# Antibody variants against a Bacteroidales DUF3791 protein

The surface this antibody covers is mostly helical, with tyrosines and histidines set among charged side chains and short loops. It belongs to a DUF3791 domain-containing protein from Bacteroidales. Every structure and binding effect here is computed, and none comes from experiment.

Target sequence: MKEEDKLLEFIIFCVESTAARLRRCGSDVYRKMKETGALEHYVKPYYDTLHTQGETYIVDSLLEYIFYRDARWLPDGYQPHHLTKEGGEKC

Starting antibody Fv: VH: QVQLQQSGPRLVRPSQTLSLTCAISGDSVDSPEEIWSWIRQSPSRGLEWLGRTIYLVKWLNDYAVSVKSRITVNPDTSRNQFTLQLNSVTPEDTALYYCAREALEGYYPYLAYWGQGTLVTVSS VL: QSALTQPASVSGSPGQSITISCTGTSSDIGYSDGVTWYQQHPDKAPKVLLYYVSKRPSGVSSRFSGSKSGNTASLTISGLQAEDQADYHCSSSGLSGKPVFGGGTKLTVL

Computed backbone of the complex, before any changes:
Amino acid sequence: MKEEDKLLEFIIFCVESTAARLRRCGSDVYRKMKETGALEHYVKPYYDTLHTQGETYIVDSLLEYIFYRDARWLPDGYQPHHLTKEGGEKC
Amino acid sequence: QVQLQQSGPRLVRPSQTLSLTCAISGDSVDSPEEIWSWIRQSPSRGLEWLGRTIYLVKWLNDYAVSVKSRITVNPDTSRNQFTLQLNSVTPEDTALYYCAREALEGYYPYLAYWGQGTLVTVSS
Amino acid sequence: QSALTQPASVSGSPGQSITISCTGTSSDIGYSDGVTWYQQHPDKAPKVLLYYVSKRPSGVSSRFSGSKSGNTASLTISGLQAEDQADYHCSSSGLSGKPVFGGGTKLTVL
Repeated sequence: MKEEDKLLEFIIFCVESTAARLRRCGSDVYRKMKETGALEHYVKPYYDTLHTQGETYIVDSLLEYIFYRDARWLPDGYQPHHLTKEGGEKC
Repeated sequence: QVQLQQSGPRLVRPSQTLSLTCAISGDSVDSPEEIWSWIRQSPSRGLEWLGRTIYLVKWLNDYAVSVKSRITVNPDTSRNQFTLQLNSVTPEDTALYYCAREALEGYYPYLAYWGQGTLVTVSS
Repeated sequence: QSALTQPASVSGSPGQSITISCTGTSSDIGYSDGVTWYQQHPDKAPKVLLYYVSKRPSGVSSRFSGSKSGNTASLTISGLQAEDQADYHCSSSGLSGKPVFGGGTKLTVL
């Protein structure tokens, strides 16, 4: 499989997995990933590391990336791992 | 307002490890999504991106293929800095080394903030 | 050998316009609008001049403009001034997301 085809398959996986997590259509997720830079500034540059990670981490990291750029698009009550890792209950 | 201040030795012998430090002020090295990079410049190869690191849920690294087997970029949150470690250097690694931060405003990465540069000579 | 091709040098007189080309492939310049131009004066770090092919950061003169067609990006400097004498580097992240650079162009203002 060509390298370009592997990257495309991974992008589709990211979009579909995130869409499933959020219960949104893939086209809306893809558009938001483009608008926030998640696609060109995160998924593509870090493909070598990201594609070996589990689905939970990949989706969590994408949601956190989007949170710092457009938190209003995410579900109410979403908390990024950065904040929850400090040990407290989510308020 | 972000400032990058470099330090490290200017002379390294062949086969040894080159180690450079980039201290950050006006921002935190573990600020989410910020990308910290190393670049070098030589007359023969021009500008050459070496690698970068990002903190997003955890630390991730991305390295240039040409140095992937020899390079490590390490963040240090307690000192608010990040380091370049390049193993097994040869005279071909002689270059002016820069640290940088990528821009946050935009879809495509570009190197917005640069350190002052450190000329490293690899010679016996 | 650079991933992107730039002329080694260009020259112009004060007040003239000049254009510096940056040619790559469909995997880099042709892949997306992720094209950046850097200006570098002697003994200084590179400074971003344009990003997204043609966008100017705050503080960059409107005399600098950029365009792209196919696999070639162009930087145009109008109204040349003495301080424009510098090296100019193009860059693309392309399909791989890893930045690649041109060999640089030395601009001389005569």

Residues are numbered sequentially along each chain, without an antibody numbering scheme. Each variant is built from and compared with the working design, the best one so far.

## Variant 1

Heavy-chain A103, in CDR-H3, has no steady contact with the target. What does A103->N do?

Result: Predicted binding is essentially unchanged, and the swap is not kept. Asparagine finds no lasting partner either, which probably explains why its amide adds nothing.

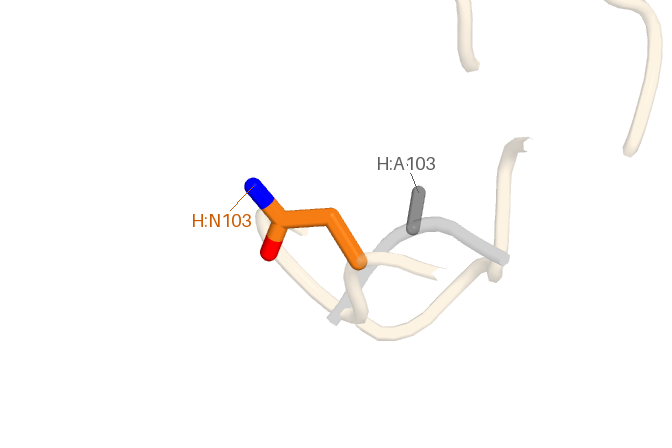
Heavy-chain A103->N has no target residue near enough to draw; close-ups show old side chains in gray, new ones in orange and target residues in blue. Dashes in these pictures mark polar contacts in a single prediction; only those that persist from model to model count as bonds in the text.

## Variant 2

Heavy-chain I54 (CDR-H2) rests against target Y46, while heavy-chain I35 (CDR-H1) and L104 (CDR-H3) graze target Y46 and R69, respectively. How do I35->V, I54->Y and L104->F fare together?

Result: Predicted affinity decreases sharply, and the working design stays. The antibody cannot be placed reliably. Tyrosine may crowd target Y46, but no swap can be singled out.

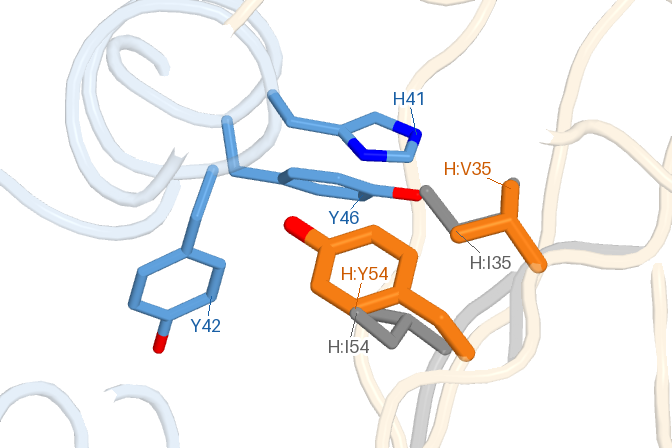
Heavy-chain I54->Y and I35->V, laid onto the earlier pose, with target H41, Y42 and Y46.

## Variant 3

What if those same heavy-chain residues beside target Y46 and R69 stay aliphatic, with I35->L, I54->L and L104->I?

Result: Predicted binding is reduced, so the swaps are dropped. The pose is too uncertain to supply contacts. Each swap preserves size and hydrophobicity, which suggests that branching matters at one or more of these positions.

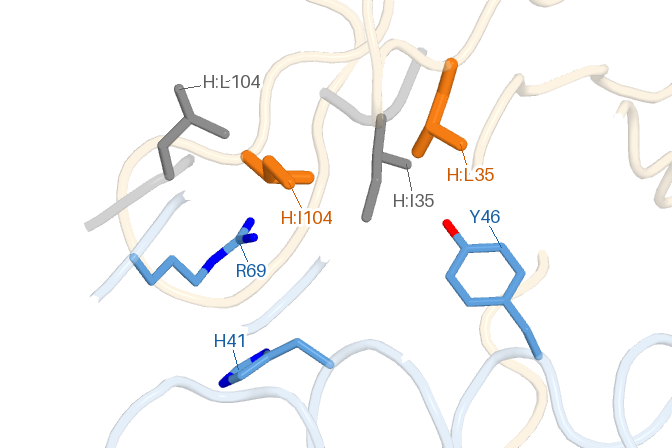
Heavy-chain L104->I and I35->L with target H41, Y46 and R69.

## Variant 4

Heavy-chain E33, in CDR-H1, lies against target Y68 and forms a salt bridge with target R69. What follows from E33->A?

Result: Predicted binding is improved, and this becomes the working design. Alanine meets target Y65, and its backbone hydrogen-bonds to target R69. Heavy-chain R52 and I54 gain contacts with target P45 and Y42, respectively. A smaller side chain may let the loops settle closer, outweighing the lost salt bridge.

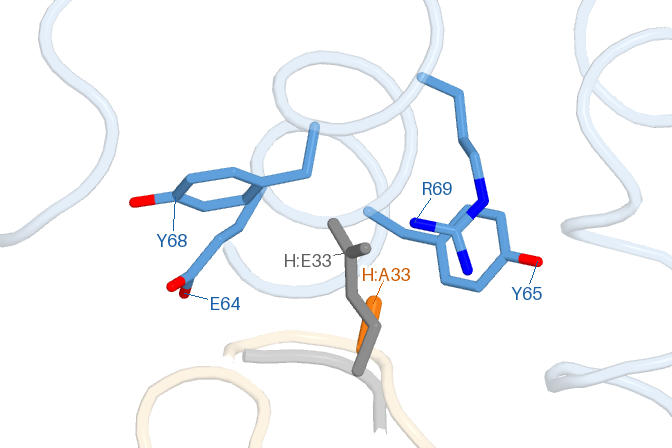
Heavy-chain E33->A with target E64, Y65, Y68 and R69.

## Variant 5

Heavy-chain T53 brushes target Y46, heavy-chain I54 contacts target Y42 and Y46, and light-chain S96 (CDR-L3) skims target K44 and P45. What comes of heavy-chain T53->W and I54->F with light-chain S96->W?

Result: Predicted binding is greatly reduced, and none is kept. No dependable pose emerges. The added aromatic bulk may be more than the interface can hold.

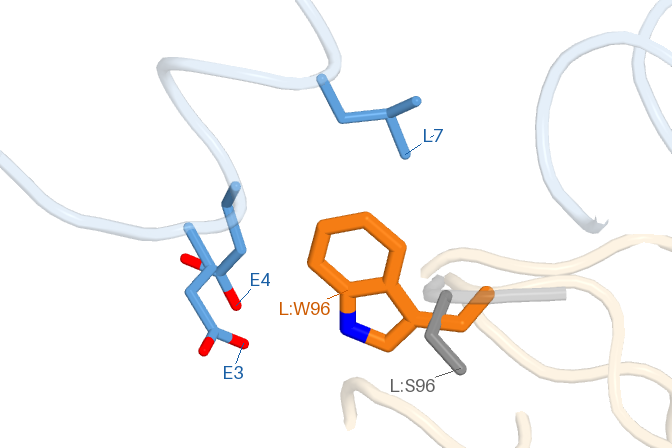
Light-chain S96->W with target E3, E4 and L7.

## Variant 6

Heavy-chain Y108, in CDR-H3, leans on target E40. How does Y108->T compare?

Result: Predicted affinity holds about level, and tyrosine stays. Threonine only grazes target H41. Heavy-chain Y107 gains contact with target R69, while heavy-chain A33 and R52 lose their packing on target Y65 and P45. These shifts may roughly cancel.

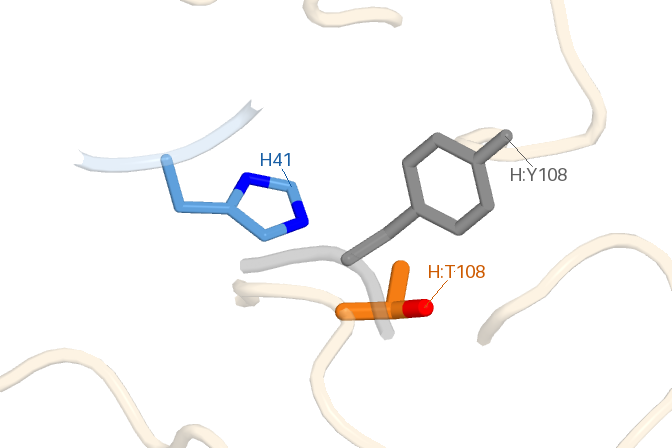
Heavy-chain Y108->T beside target H41, with the old binder laid onto the new pose.

## Variant 7

Heavy-chain A33 contacts target Y65 and R69, heavy-chain E34 has no steady partner, and heavy-chain V57 (CDR-H2) meets target Y57, D60, S61 and E64. What do A33->T, E34->Y and V57->K do together?

Result: Predicted binding is about the same, so the working design stands. Threonine keeps the backbone bond to target R69, tyrosine finds no steady contact, and lysine forms a salt bridge with target E64 and a hydrogen bond to the backbone of target P80. The cost of stripping water from charged groups may offset these new bonds.

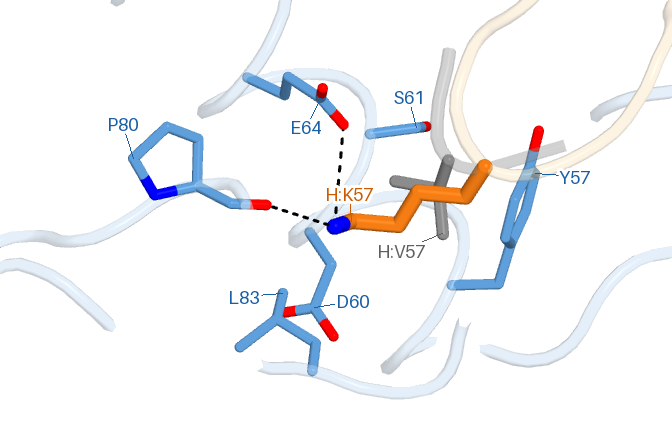
Heavy-chain V57->K with target Y57, D60, E64 and P80.

## Variant 8

Heavy-chain P109, in CDR-H3, sits against target E40 and H41. What is the effect of P109->S?

Result: The swap leaves predicted binding virtually unchanged and is not retained. Serine still touches target H41 and adds a backbone hydrogen bond to it, perhaps compensating for the lost packing on target E40.

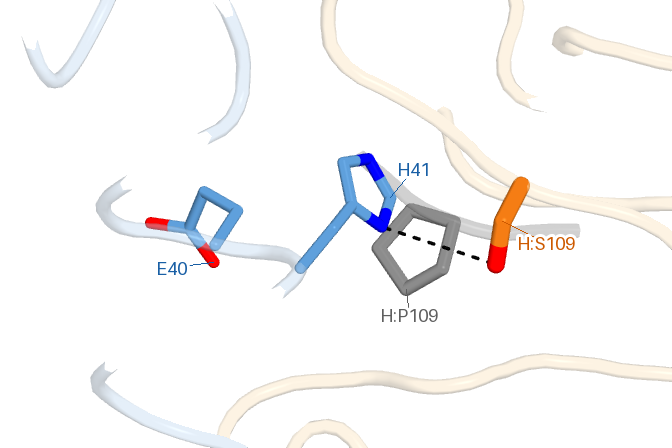
Heavy-chain P109->S with target E40 and H41.

## Variant 9

Heavy-chain I54 touches target Y42 and Y46, heavy-chain L60 (CDR-H2) touches target Y42 and Y57, and the backbone of heavy-chain L104 bonds to target R69. How do I54->P, L60->I and L104->D fare?

Result: Predicted affinity decreases steeply, and the variant is set aside. Its placement is uncertain. Proline could distort CDR-H2 where it meets the tyrosines, though either other swap may contribute.

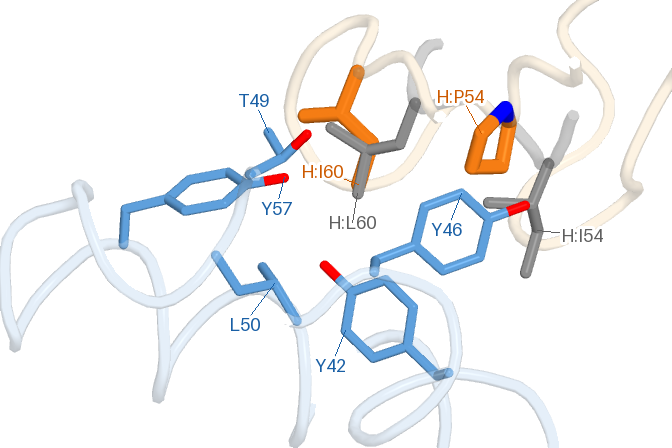
Heavy-chain L60->I and I54->P with target Y42, Y46, T49 and Y57.

## Variant 10

In CDR-H2, heavy-chain L56 nestles among target Y42, E64 and Y65, and heavy-chain K58 hydrogen-bonds to target Q53. Light-chain G97 brushes target K44 and P45. What happens with heavy-chain L56->W and K58->L plus light-chain G97->I?

Result: Predicted binding is strongly reduced, so nothing carries forward. Without a trustworthy pose, explanations are tentative: tryptophan may overfill its space, and leucine cannot replace lysine's side-chain hydrogen bond.

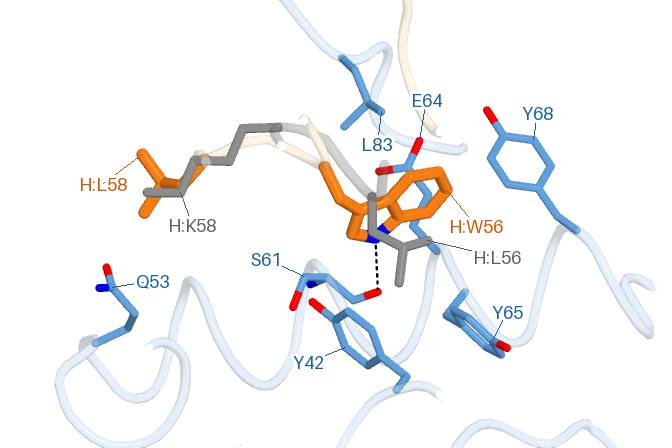
Heavy-chain L56->W and K58->L with target Y42, Q53, E64 and Y65.

## Variant 11

Heavy-chain I35 now presses against target H41 and Y46. What does I35->S do?

Result: Predicted affinity increases greatly, and the swap joins the working design. Serine hydrogen-bonds to target Y46, and heavy-chain Y107 gains contact with target E40. Tyrosine and histidine have polar edges, so a small hydroxyl group probably suits this spot better than a branched hydrocarbon.

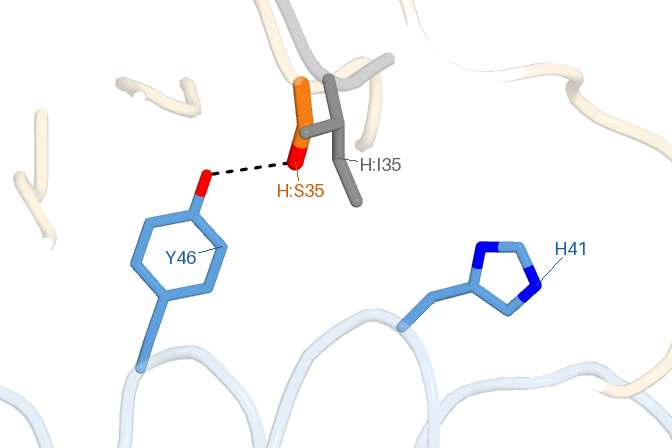
Heavy-chain I35->S with target H41 and Y46.

## Variant 12

Heavy-chain P32 (CDR-H1) rests on target Y68, and heavy-chain V57 on target Y57 and S61. Light-chain L95 skims target E4, L7 and K44. What follows from heavy-chain P32->N and V57->A with light-chain L95->E?

Result: Predicted binding is much reduced, and the working design stays. Asparagine hydrogen-bonds to target E64, but alanine scarcely reaches target Y57 and glutamate only grazes target E40 and K44. Heavy-chain A33 loses its hold on target Y65 and R69. Together, the losses likely outweigh the new bond.

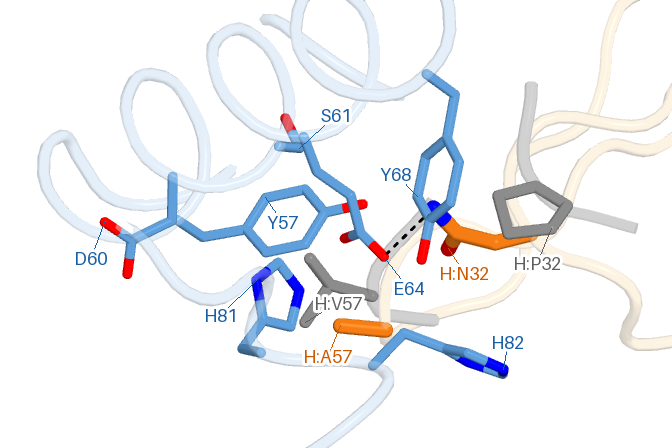
Heavy-chain P32->N and V57->A with target Y57, S61, E64, Y68 and H82.

## Variant 13

Heavy-chain P109 still lies against target E40 and H41. How does P109->K compare?

Result: Predicted affinity decreases, so proline remains. Lysine touches target H41 without pairing with target E40, and heavy-chain A33 and T53 lose their backbone bonds to target R69 and Y46. Since serine is tolerated here, lysine's length or charge may be what unsettles the fit.

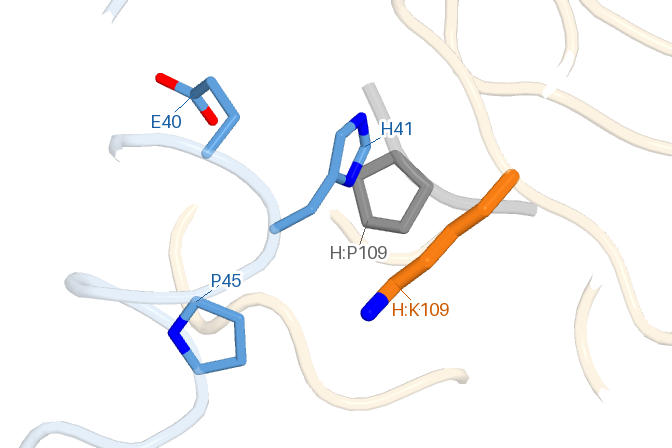
Heavy-chain P109->K with target E40, H41 and P45.

## Variant 14

Heavy-chain Y108 rests against the acidic target E40. What comes of Y108->R?

Result: Predicted binding is reduced, and the swap is dropped. Arginine forms a salt bridge with target E40 and a backbone hydrogen bond to target H41, so the contacts do not explain the decline.

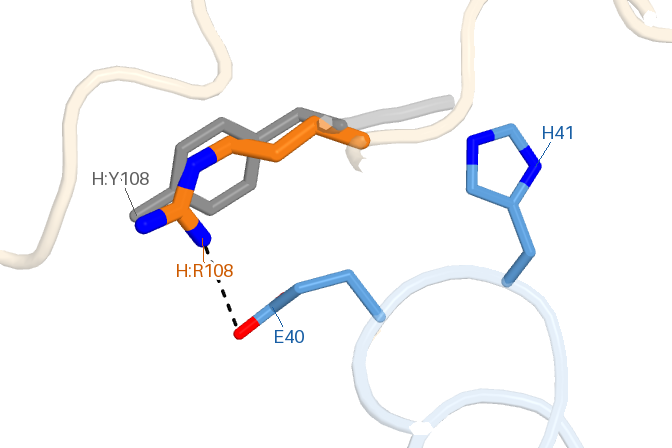
Heavy-chain Y108->R with target E40 and H41.

## Variant 15

Heavy-chain A33 meets target Y65 and R69, heavy-chain L60 meets target Y42 and Y57, and heavy-chain P109 meets target E40 and H41. What do A33->E, L60->V and P109->T do together?

Result: Predicted affinity decreases, and none is kept. Glutamate shifts to target Y68 while keeping the backbone bond to target R69, valine moves to target Y46 and T49, and threonine retains only target H41. Heavy-chain S35 and T53 lose their hydrogen bonds to target Y46, a plausible cost. Variant 4 suggests that restoring glutamate contributes.

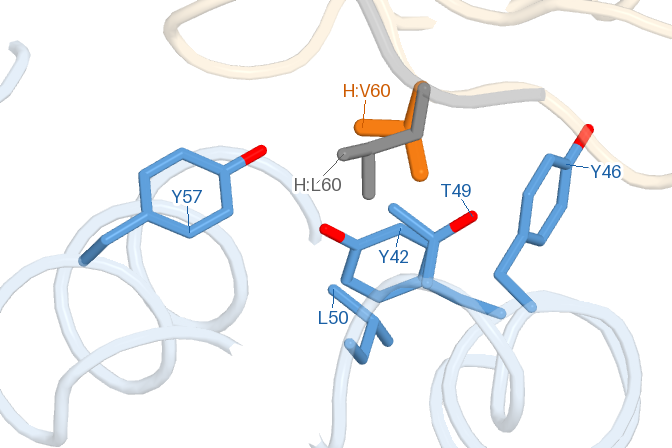
Heavy-chain L60->V with target Y42, Y46, T49 and Y57.

## Variant 16

Heavy-chain V57 sits on target Y57 and S61. What is the effect of V57->H?

Result: Predicted binding is effectively unchanged, and the working design stands. Histidine contacts target H81 instead. Heavy-chain S35 gains a hydrogen bond to target H41 as heavy-chain G106 loses one, so the exchanges appear to balance.

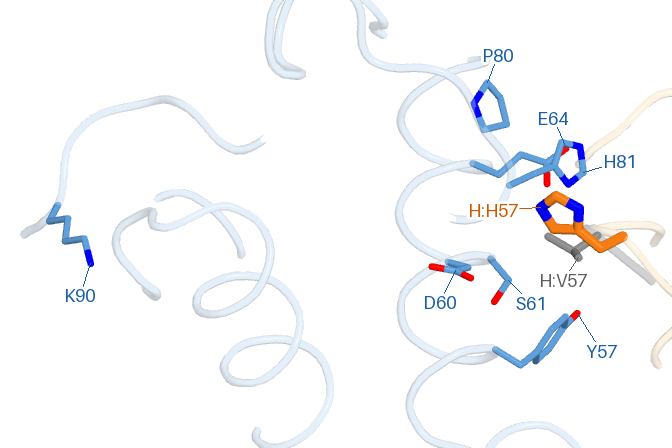
Heavy-chain V57->H with target Y57, D60, S61 and H81.

## Variant 17

Heavy-chain L56 fits among target Y42, E64 and Y65, and its backbone hydrogen-bonds to target Y57. What happens with L56->P?

Result: Predicted affinity decreases sharply, so leucine stays. Proline touches target Y42 and S61 but lacks the backbone bond and the packing on target E64 and Y65. Its short, rigid ring probably underfills the site and constrains the loop.

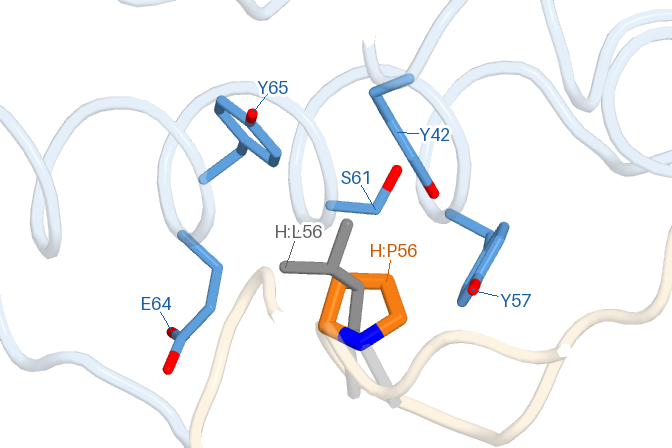
Heavy-chain L56->P with target Y42, Y57, S61, E64 and Y65.

## Variant 18

Heavy-chain V57 contacts target Y57 and S61, heavy-chain L104 grazes target R69, and heavy-chain Y107 (CDR-H3) lies on target K34 and E40. How do V57->I, L104->S and Y107->D fare?

Result: Predicted binding is improved, and all three enter the working design. Isoleucine spans target Y57, D60, E64 and H81, while serine and aspartate make only glancing contact. Heavy-chain Y108 gains a hydrogen bond to target E40, and light-chain L95 settles against target E4. Isoleucine's longer reach may help, but no variant isolates it.

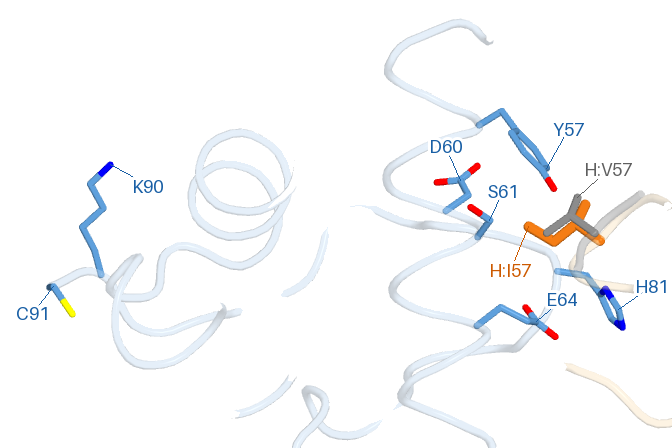
Heavy-chain V57->I with target Y57, D60, E64 and H81.

## The final design

Variant 18 is the best overall, with a confidently modelled interface and predicted binding greatly improved over the start. It carries heavy-chain E33->A, I35->S, V57->I, L104->S and Y107->D.

Final antibody Fv: VH: QVQLQQSGPRLVRPSQTLSLTCAISGDSVDSPAESWSWIRQSPSRGLEWLGRTIYLIKWLNDYAVSVKSRITVNPDTSRNQFTLQLNSVTPEDTALYYCAREASEGDYPYLAYWGQGTLVTVSS VL: QSALTQPASVSGSPGQSITISCTGTSSDIGYSDGVTWYQQHPDKAPKVLLYYVSKRPSGVSSRFSGSKSGNTASLTISGLQAEDQADYHCSSSGLSGKPVFGGGTKLTVL

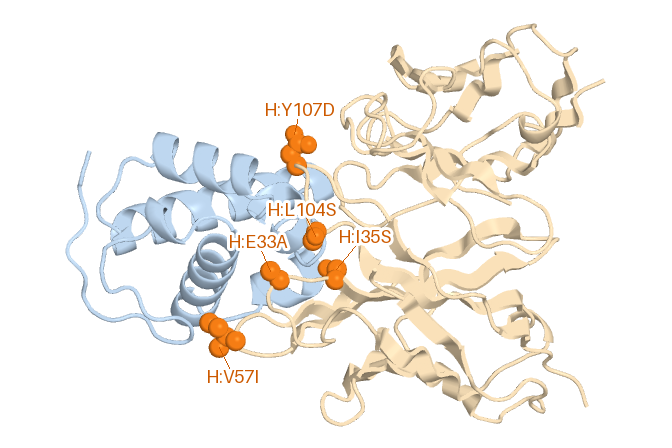
The final complex, with the target pale blue, the binder pale orange and side chains that differ from the start as orange spheres.

## What this target wants from a binder

The predictions favor medium-sized aliphatic side chains in CDR-H2, where heavy-chain I54, L56, I57 and L60 cover target Y42, Y46, Y57 and Y65. Polar contacts surround this core, including heavy-chain K58 with target Q53 and light-chain K98 with target D48.

In CDR-H1 they favor small residues, each supported by a single swap: heavy-chain A33 beside target Y65 and R69, and above all heavy-chain S35, hydrogen-bonded to target Y46. In CDR-H3, heavy-chain G106, Y108 and P109 hold target E40 and H41. The latter two positions tolerate a small polar residue, but predicted binding is reduced by the long, positive ones tried.

The predictions argue against proline at heavy-chain position 56. Less firmly, because the swaps come in groups, they argue against replacing heavy-chain I54 or crowding CDR-H2 with large aromatics. They give no reward for simply adding salt bridges, and instead favor close packing and well-placed hydrogen bonds around the target's tyrosines.